# Reshaping a minibinder against a DUF899 domain-containing protein

The surface covered by this binder, on a DUF899 domain-containing protein, combines a helix with neighboring strands and loops, and mixes aromatic, polar and charged side chains. The binder has 73 residues and meets it with two helices.

Target sequence: MASAAPLKDARQLAEHAKTPFPGASPEYEAARRALLAEEIELRRHSTRVVAQRRALPPGPVIEKAYKFKDEHGFDAELIDLFGDKDTLVAYFWMYGPQRQRPCPMCTNLIGALNGNARDIRQRVAFKVLGRSPVGRQYEFANERGWRDIQFVQTVGDDYARDLGLLNPDGSENPALTVFRKDGDKVRLFWASQMTKDMADPGQDPRDSPDLAPLWSVLDLTPEGRGENWYPKLQY

Starting binder: MSEEEKEEKKEILEELQEILQELAKELKKVEKELREIRKSGGGDEEEEEYLQIRSYVLFRSIQIVHAMIYKLQ

Predicted structure:
């Protein structure tokens, strides 16, 4: 990466920013500019985290031959899920045999990713993994109108157990896992296995590492996320 | 369900599974052809567009057949 020129001071940028709302009070404008400086710093912090993730050293080689049914229903191993890409983004969702219905939070995330799935697959392989047969997963997808998600069944419990996605009581934890192909080897690149129990205590757990825009949109509003509100499968 | 209805259901499921396998096999073939055209710089735009549409239709068909098999089991 080329060396970047120093960034300008965020408070100076915010001080000189045009306001879009004629007639705003001086108090509103001052507060909004202070917020804009913070918004600039937040984006800069996010950029640093992205750079740090990309700079991770090589992860461990995945030696165990985990078994899957691929999105077409054929037997597959982890390396087969990459197709012609060098990177696989795998989202494991809570829709295993013990559940009658999928987790609503997982469902919200997959729905958002369905809208972007074609674009994502131009750059990387992208699969949604579950412990249920692929037909069960597609049956739910039809209910939601999801047409662009490639569902995969984890066969047996070794994948979920070894990655901490299956608890002893049979309940599941969602995870976003990124694998990298290195010749004929597969390496873990990055994973987030965060659950409600692994969230930052004292912080709202409903948005980390959630990629769905739901919480971001609600965070723009004076109502916010609401106390104890969660999306439902049906309204 | 009578024994006759169970046997008819089994035959339908077997036919659906065969259809699924043919669709998935064809989709893999189409995906391979599409990758080859893209490696050569997309020399035939009409053929690439045909393969894109065909791959999408095949994937949609696979999703539907998978769901039918699951509901009938």
């Amino acid at each position: 990466m080329a060396s970047a020129a120093p960034l300008k001071d965020a408070r100076q940028l915010a001080e000189h920013a045009k306001t879009p709302f004629p007639g705003a009070s001086p108090e509103y404008e001052a507060a909004r500019r202070a917020l804009l400086a913070e918004e600039i710093e937040l984006r800069r912090h996010s950029t640093r985290v992205v750079a740090q993730r990309r700079a991770l050293p090589p992860g461990p080689v995945i030696e165990k031959a985990y078994k899957f049914k691929d999105e077409h229903g054929f037997d597959a191993e982890l390396i087969d899920l990459f197709g012609d890409k060098d990177t696989l983004v795998a989202y494991f969702w809570m829709y295993g045999p013990q559940r009658q219905r999928p987790c609503p939070m997982c469902t919200n995330l997959i729905g958002a990713l369905n809208g972007n799935a074609r674009d994502i697959r131009q750059r990387v392989a992208f699969k949604v993994l579950g412990r249920s047969p692929v037909g069960r997963q597609y049956e739910f997808a039809n209910e939601r109108g999801w047409r662009d998600i490639q569902f995969v069944q984890t066969v047996g419990d070794d994948y979920a157990r070894d990655l901490g996605l299956l608890n002893p009581d049979g309940s599941e934890n969602p995870a976003l896992t990124v694998f990298r192909k290195d010749g004929d080897k597969v390496r873990l690149f990055w994973a987030s296995q965060m659950t409600k129990d692994m969230a930052d205590p004292g912080q709202d757990p409903r948005d980390s590492p959630d990629l769905a825009p739901l919480w971001s949109v609600l965070d723009l509003t004076p109502e916010g996320r609401g106390e104890n509100w969660y999306p439902k499968l049906q309204y | 369900m009578s024994e006759e209805e169970k046997e008819e259901k089994k035959e339908i499921l077997e036919e659906l599974q065969e259809i699924l396998q043919e669709l998935a096999k064809e989709l893999k073939k189409v995906e391979k052809e599409l990758r080859e055209i893209r490696k050569s710089g997309g020399g035939d735009e009409e053929e690439e567009e045909y393969l894109q549409i065909r791959s999408y239709v095949l994937f949609r068909s696979i999703q539907i057949v998978h769901a039918m098999i699951y509901k009938l089991q």

Every structure and outcome here reflects a computed picture of the interface rather than an experiment. Each mutant is built on the best design so far and compared with it. Mutations are always in the binder.

## E31I and R35E

What happens when the first helix receives E31I and R35E?

Result: The pair is computed to be neutral. Position 31 only grazes target H72 with either side chain, while E35 loses the packing of R35 against target D84, which therefore seems dispensable.

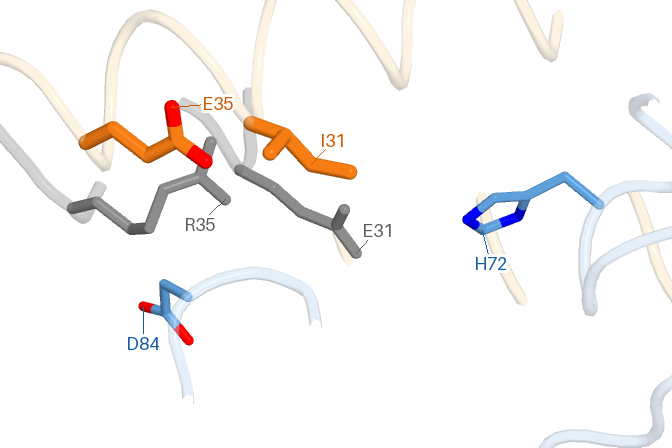
E31I and R35E near target H72 and D84, with old side chains gray, new ones orange and target residues blue. Only one of the repeated predictions is pictured each time, with dashes for its possible hydrogen bonds; the description keeps to bonds found in a majority of the models.

## F59L and Y70T

What if F59L and Y70T replace aromatic rings on the second helix?

Result: This mutant is computed to be unfavorable. F59 had rested on target Q150, and Y70 on target G135, R136 and E139, with a hydrogen bond to R136. The mutant cannot be placed reliably, and the pair alone does not show which loss matters.

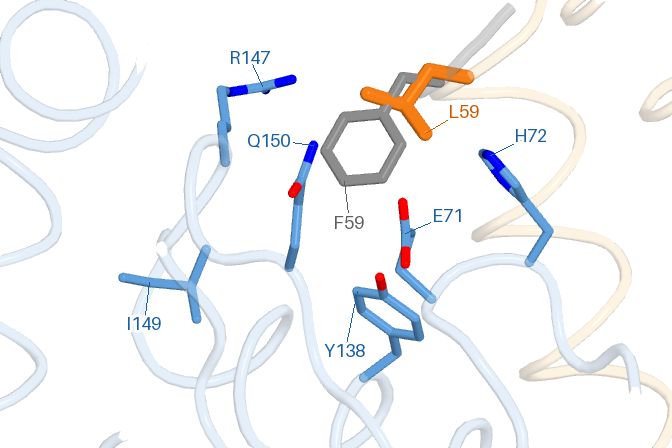
F59L with target H72, Y138, R147 and Q150.

## I62M

How does a longer, more flexible side chain fare in I62M?

Result: The computed effect is negligible. I62 skims target E71 and H72, whereas methionine packs against H72. Binder K28 meanwhile loses that histidine, perhaps offsetting the gain.

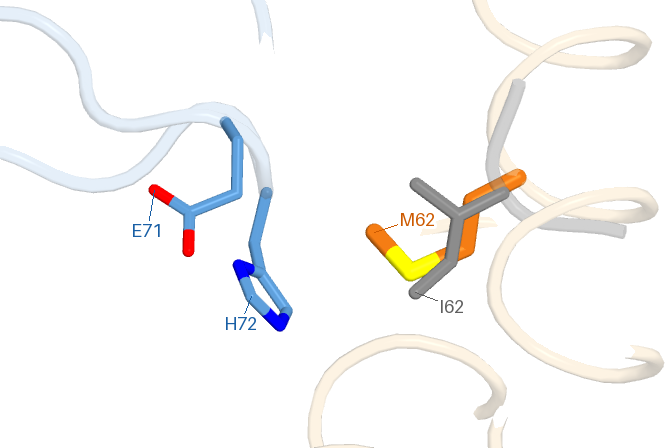
I62M beside target E71 and H72.

## K28R and H66A

What follows from combining K28R with H66A?

Result: Together they are computed to be neutral. R28 preserves the salt bridge to target D70. A66 gives up histidine's packing and its hydrogen bond to the target H72 backbone, suggesting that histidine is not essential here.

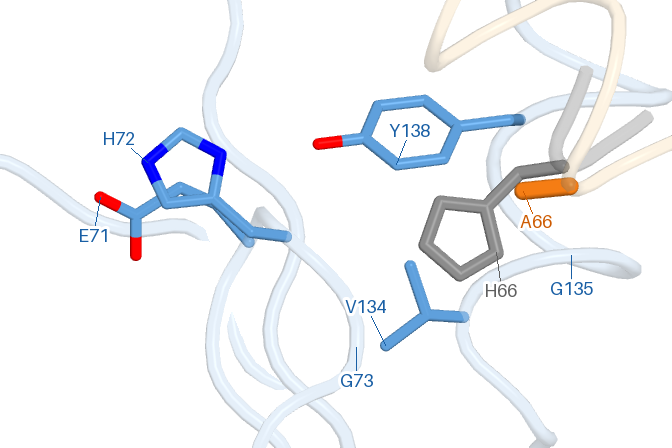
H66A with target H72, V134, G135 and Y138.

## F59I

What does F59I, exchanging a ring for a branched side chain, do?

Result: The exchange is computed to be unfavorable. Phenylalanine's contact with target Q150 gives way to an uncertain binding position, so hydrophobicity alone appears insufficient.

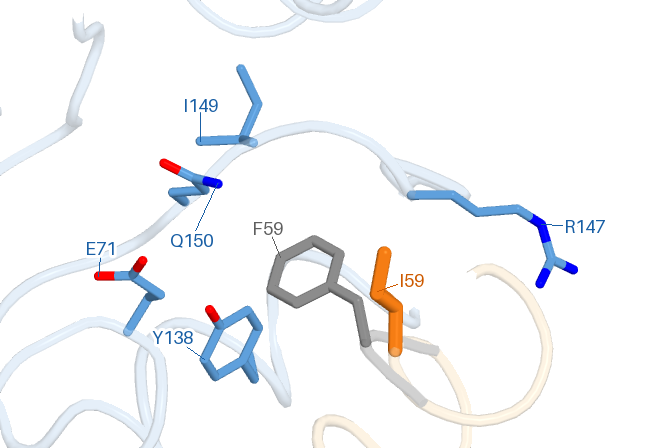
F59I near target Y138, I149 and Q150.

## L27K

How does the first helix respond to a new charge, L27K?

Result: The prediction is essentially unchanged. Lysine lies against target H72, as leucine does, and adds a hydrogen bond to it. Its long carbon stem may stand in for leucine.

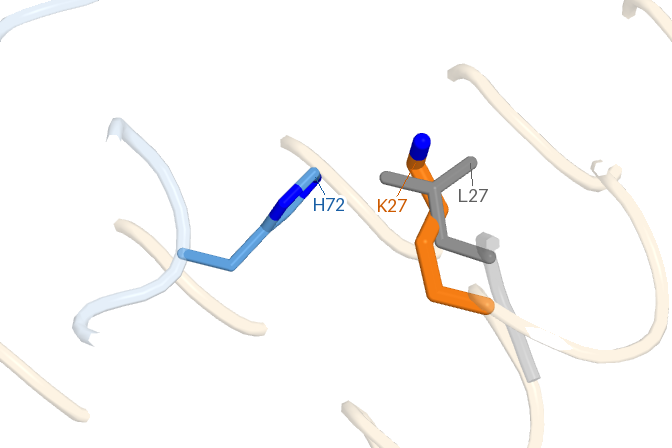
L27K beside target H72.

## A67V

What difference does the extra bulk of A67V make?

Result: Valine is computed to be favorable, and this mutant replaces the starting binder as the best design so far. Alanine touches target E139, while valine also reaches Y138, plausibly filling space against the target helix. Elsewhere, binder H66 gains a hydrogen bond to the target G73 backbone, and binder K28 loses its packing.

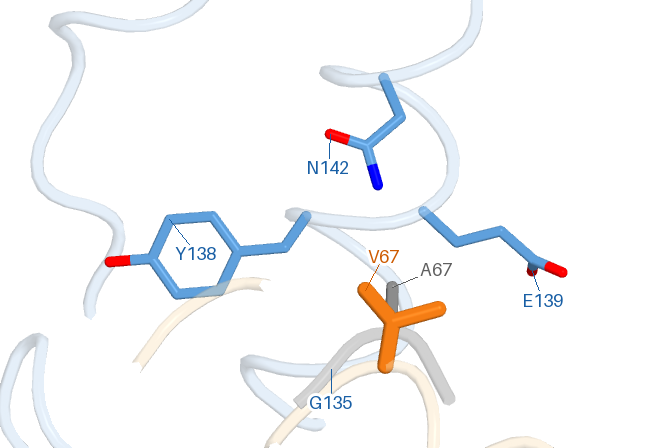
A67V with target G135, Y138, E139 and N142.

## V67L

What happens when that side chain grows again, with V67L?

Result: This step is computed to be unfavorable, so valine stays. Valine fits against target Y138 and E139, but leucine yields no dependable arrangement. The site probably has room for only a compact group.

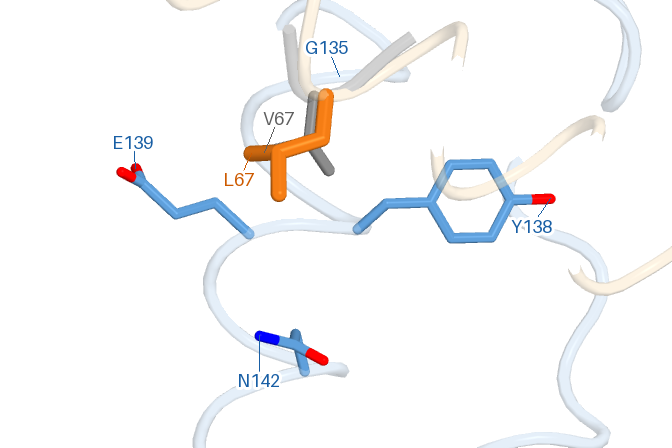
V67L near target Y138 and E139.

## F59L

How does F59L fare as a single mutation?

Result: Leucine is computed to be unfavorable. F59 contacts target E71 and Q150 in this background, and without it the binder's placement becomes doubtful. Taken with F59I, this suggests a need for the ring's size or flatness.

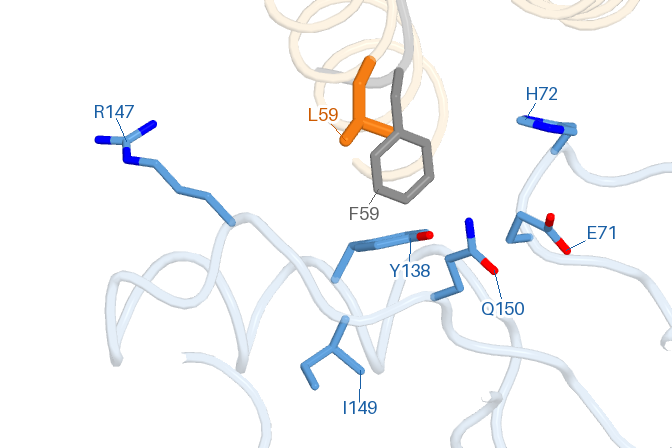
F59L with target E71, Y138 and Q150.

## Q63R and H66L

What comes of introducing Q63R and H66L together?

Result: The pair is computed to be strongly favorable, and both mutations are carried forward. R63 keeps glutamine's packing on target Y138 and adds hydrogen bonds to target N142 and the backbone of W146 and R147. Arginine's long reach and hydrogen-donating tip suit such oxygen acceptors.

L66 gives up histidine's hydrogen bonds to the target H72 and G73 backbone, but lies against H72, V134 and now Y138, a reasonable setting for a nonpolar group. Either mutation, or both, could account for the gain.

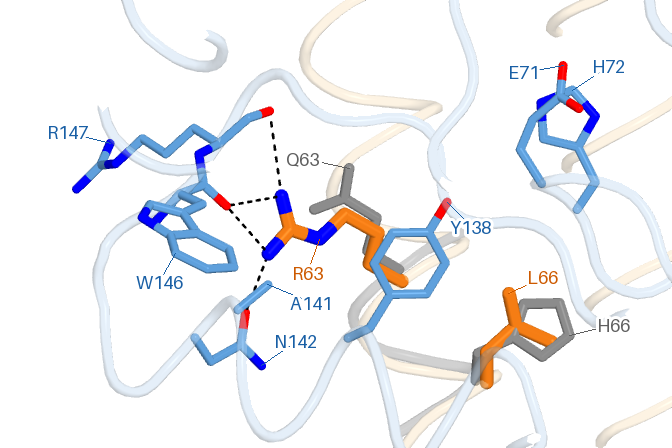
Q63R and H66L with target H72, Y138, N142, W146 and R147.

## I64Q

What does a polar side chain bring in I64Q?

Result: It is computed to be neutral. Isoleucine has no lasting contact with the target, and glutamine merely brushes target N142.

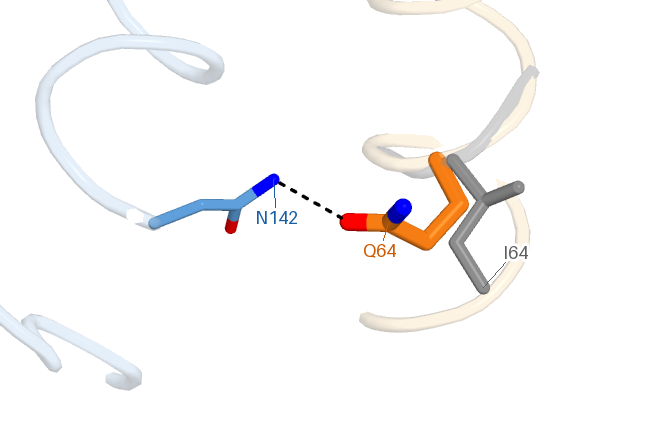
I64Q near target N142.

## I62N

What about a small polar residue, through I62N?

Result: Asparagine is computed to be unfavorable. It retains isoleucine's contact with target H72 and adds a hydrogen bond, but binder L20 loses target F74 and binder L66 loses target V134. Since methionine is tolerated in the starting design, this position may prefer nonpolar side chains.

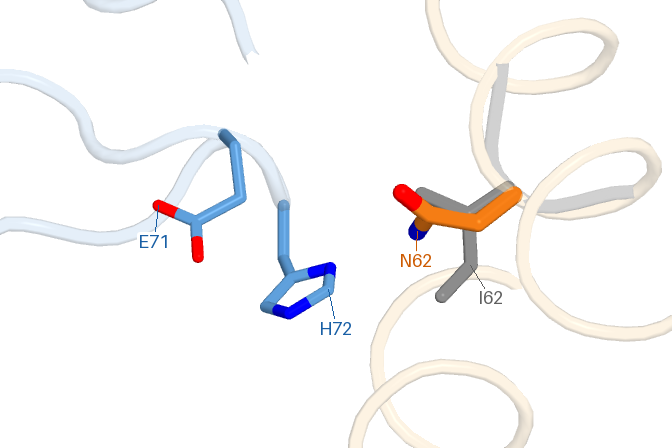
I62N beside target E71 and H72.

## R60G

What happens when R60G removes a side chain entirely?

Result: The removal is computed to be favorable and joins the best design so far. R60 presses against target R147, bringing positive charges together, whereas glycine makes no persistent contact. Relief of repulsion is the likely explanation. Binder Y56 also gains contact with target R118, and binder F59 with target H72.

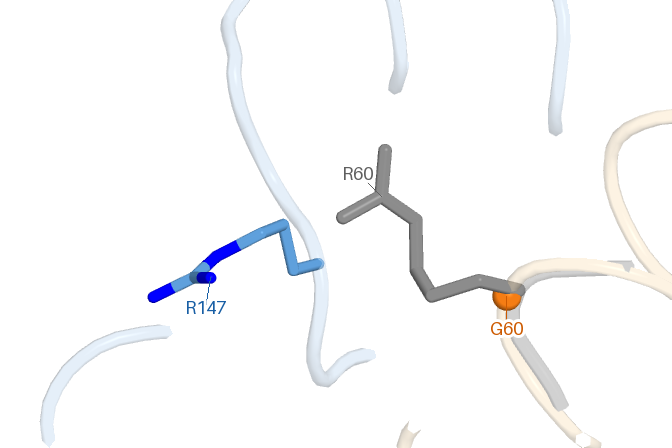
R60G beside target R147.

## E49N

Does dropping a negative charge with E49N matter?

Result: The computed outcome is about the same. Neither glutamate nor asparagine engages the target here.

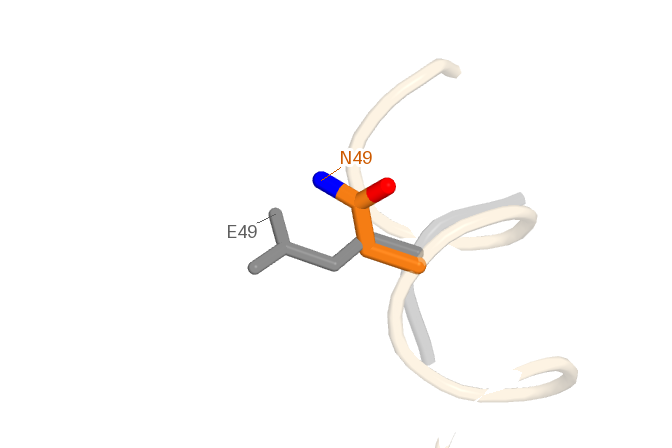
E49N, with no target residue close enough to draw.

## L27K in the updated design

How does L27K behave in the present background?

Result: Again it is computed to be neutral. Lysine takes over leucine's packing on target H72, this time without a hydrogen bond, while binder Y56 shifts from target R118 to R147.

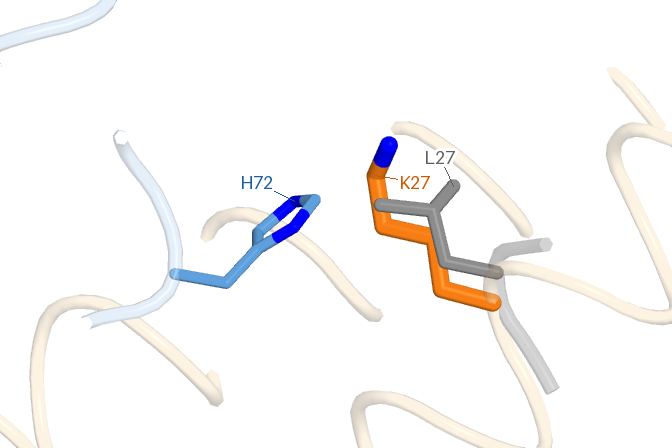
L27K next to target H72.

## A24V and L27K

What if A24V accompanies L27K?

Result: The combination is computed to make little difference and is not retained. V24 adds target H72 to alanine's contact with F74, and K27 hydrogen-bonds to H72, while binder Y56 loses target R118. Added contacts need not improve a design.

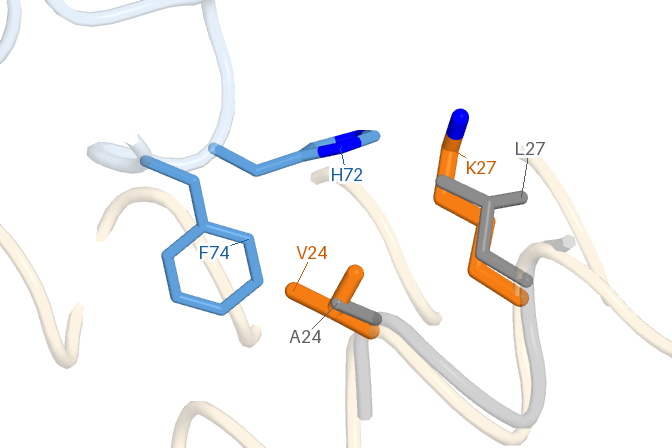
A24V and L27K with target H72 and F74.

## The final design

The best design overall carries R60G, Q63R, H66L and A67V. It is computed to be far more favorable than the start, with a confidently predicted interface.

Final binder: MSEEEKEEKKEILEELQEILQELAKELKKVEKELREIRKSGGGDEEEEEYLQIRSYVLFGSIRIVLVMIYKLQ

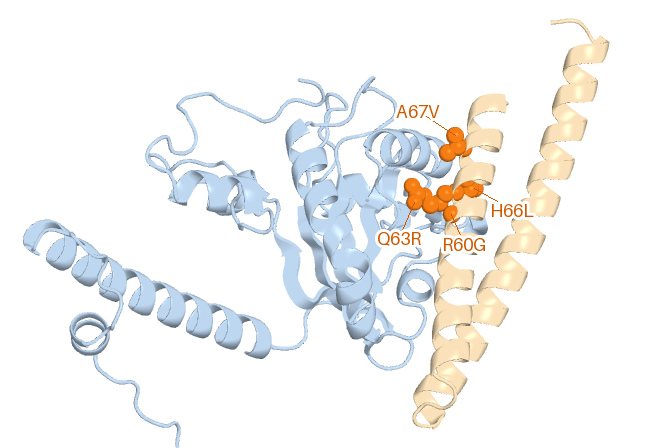
The final complex, with the target pale blue, the binder pale orange and side chains that differ from the start as orange spheres.

## What does this target want from a binder?

The predictions favor an interface carried by the second helix. They favor phenylalanine at 59, against target H72, Y138 and Q150, and compact valine at 67, against target Y138 and E139. Arginine at 63 and leucine at 66 are supported as a pair, offering hydrogen bonds and nonpolar packing around target Y138. Binder Y70 covers target P133, G135 and R136, though its separate contribution is untested. The first helix, lying along target H72 and F74, tolerates the mutations tried without benefiting.

The predictions argue against leucine or isoleucine at 59, leucine at 67, asparagine in place of a nonpolar residue at 62, and a positive side chain at 60 facing target R147.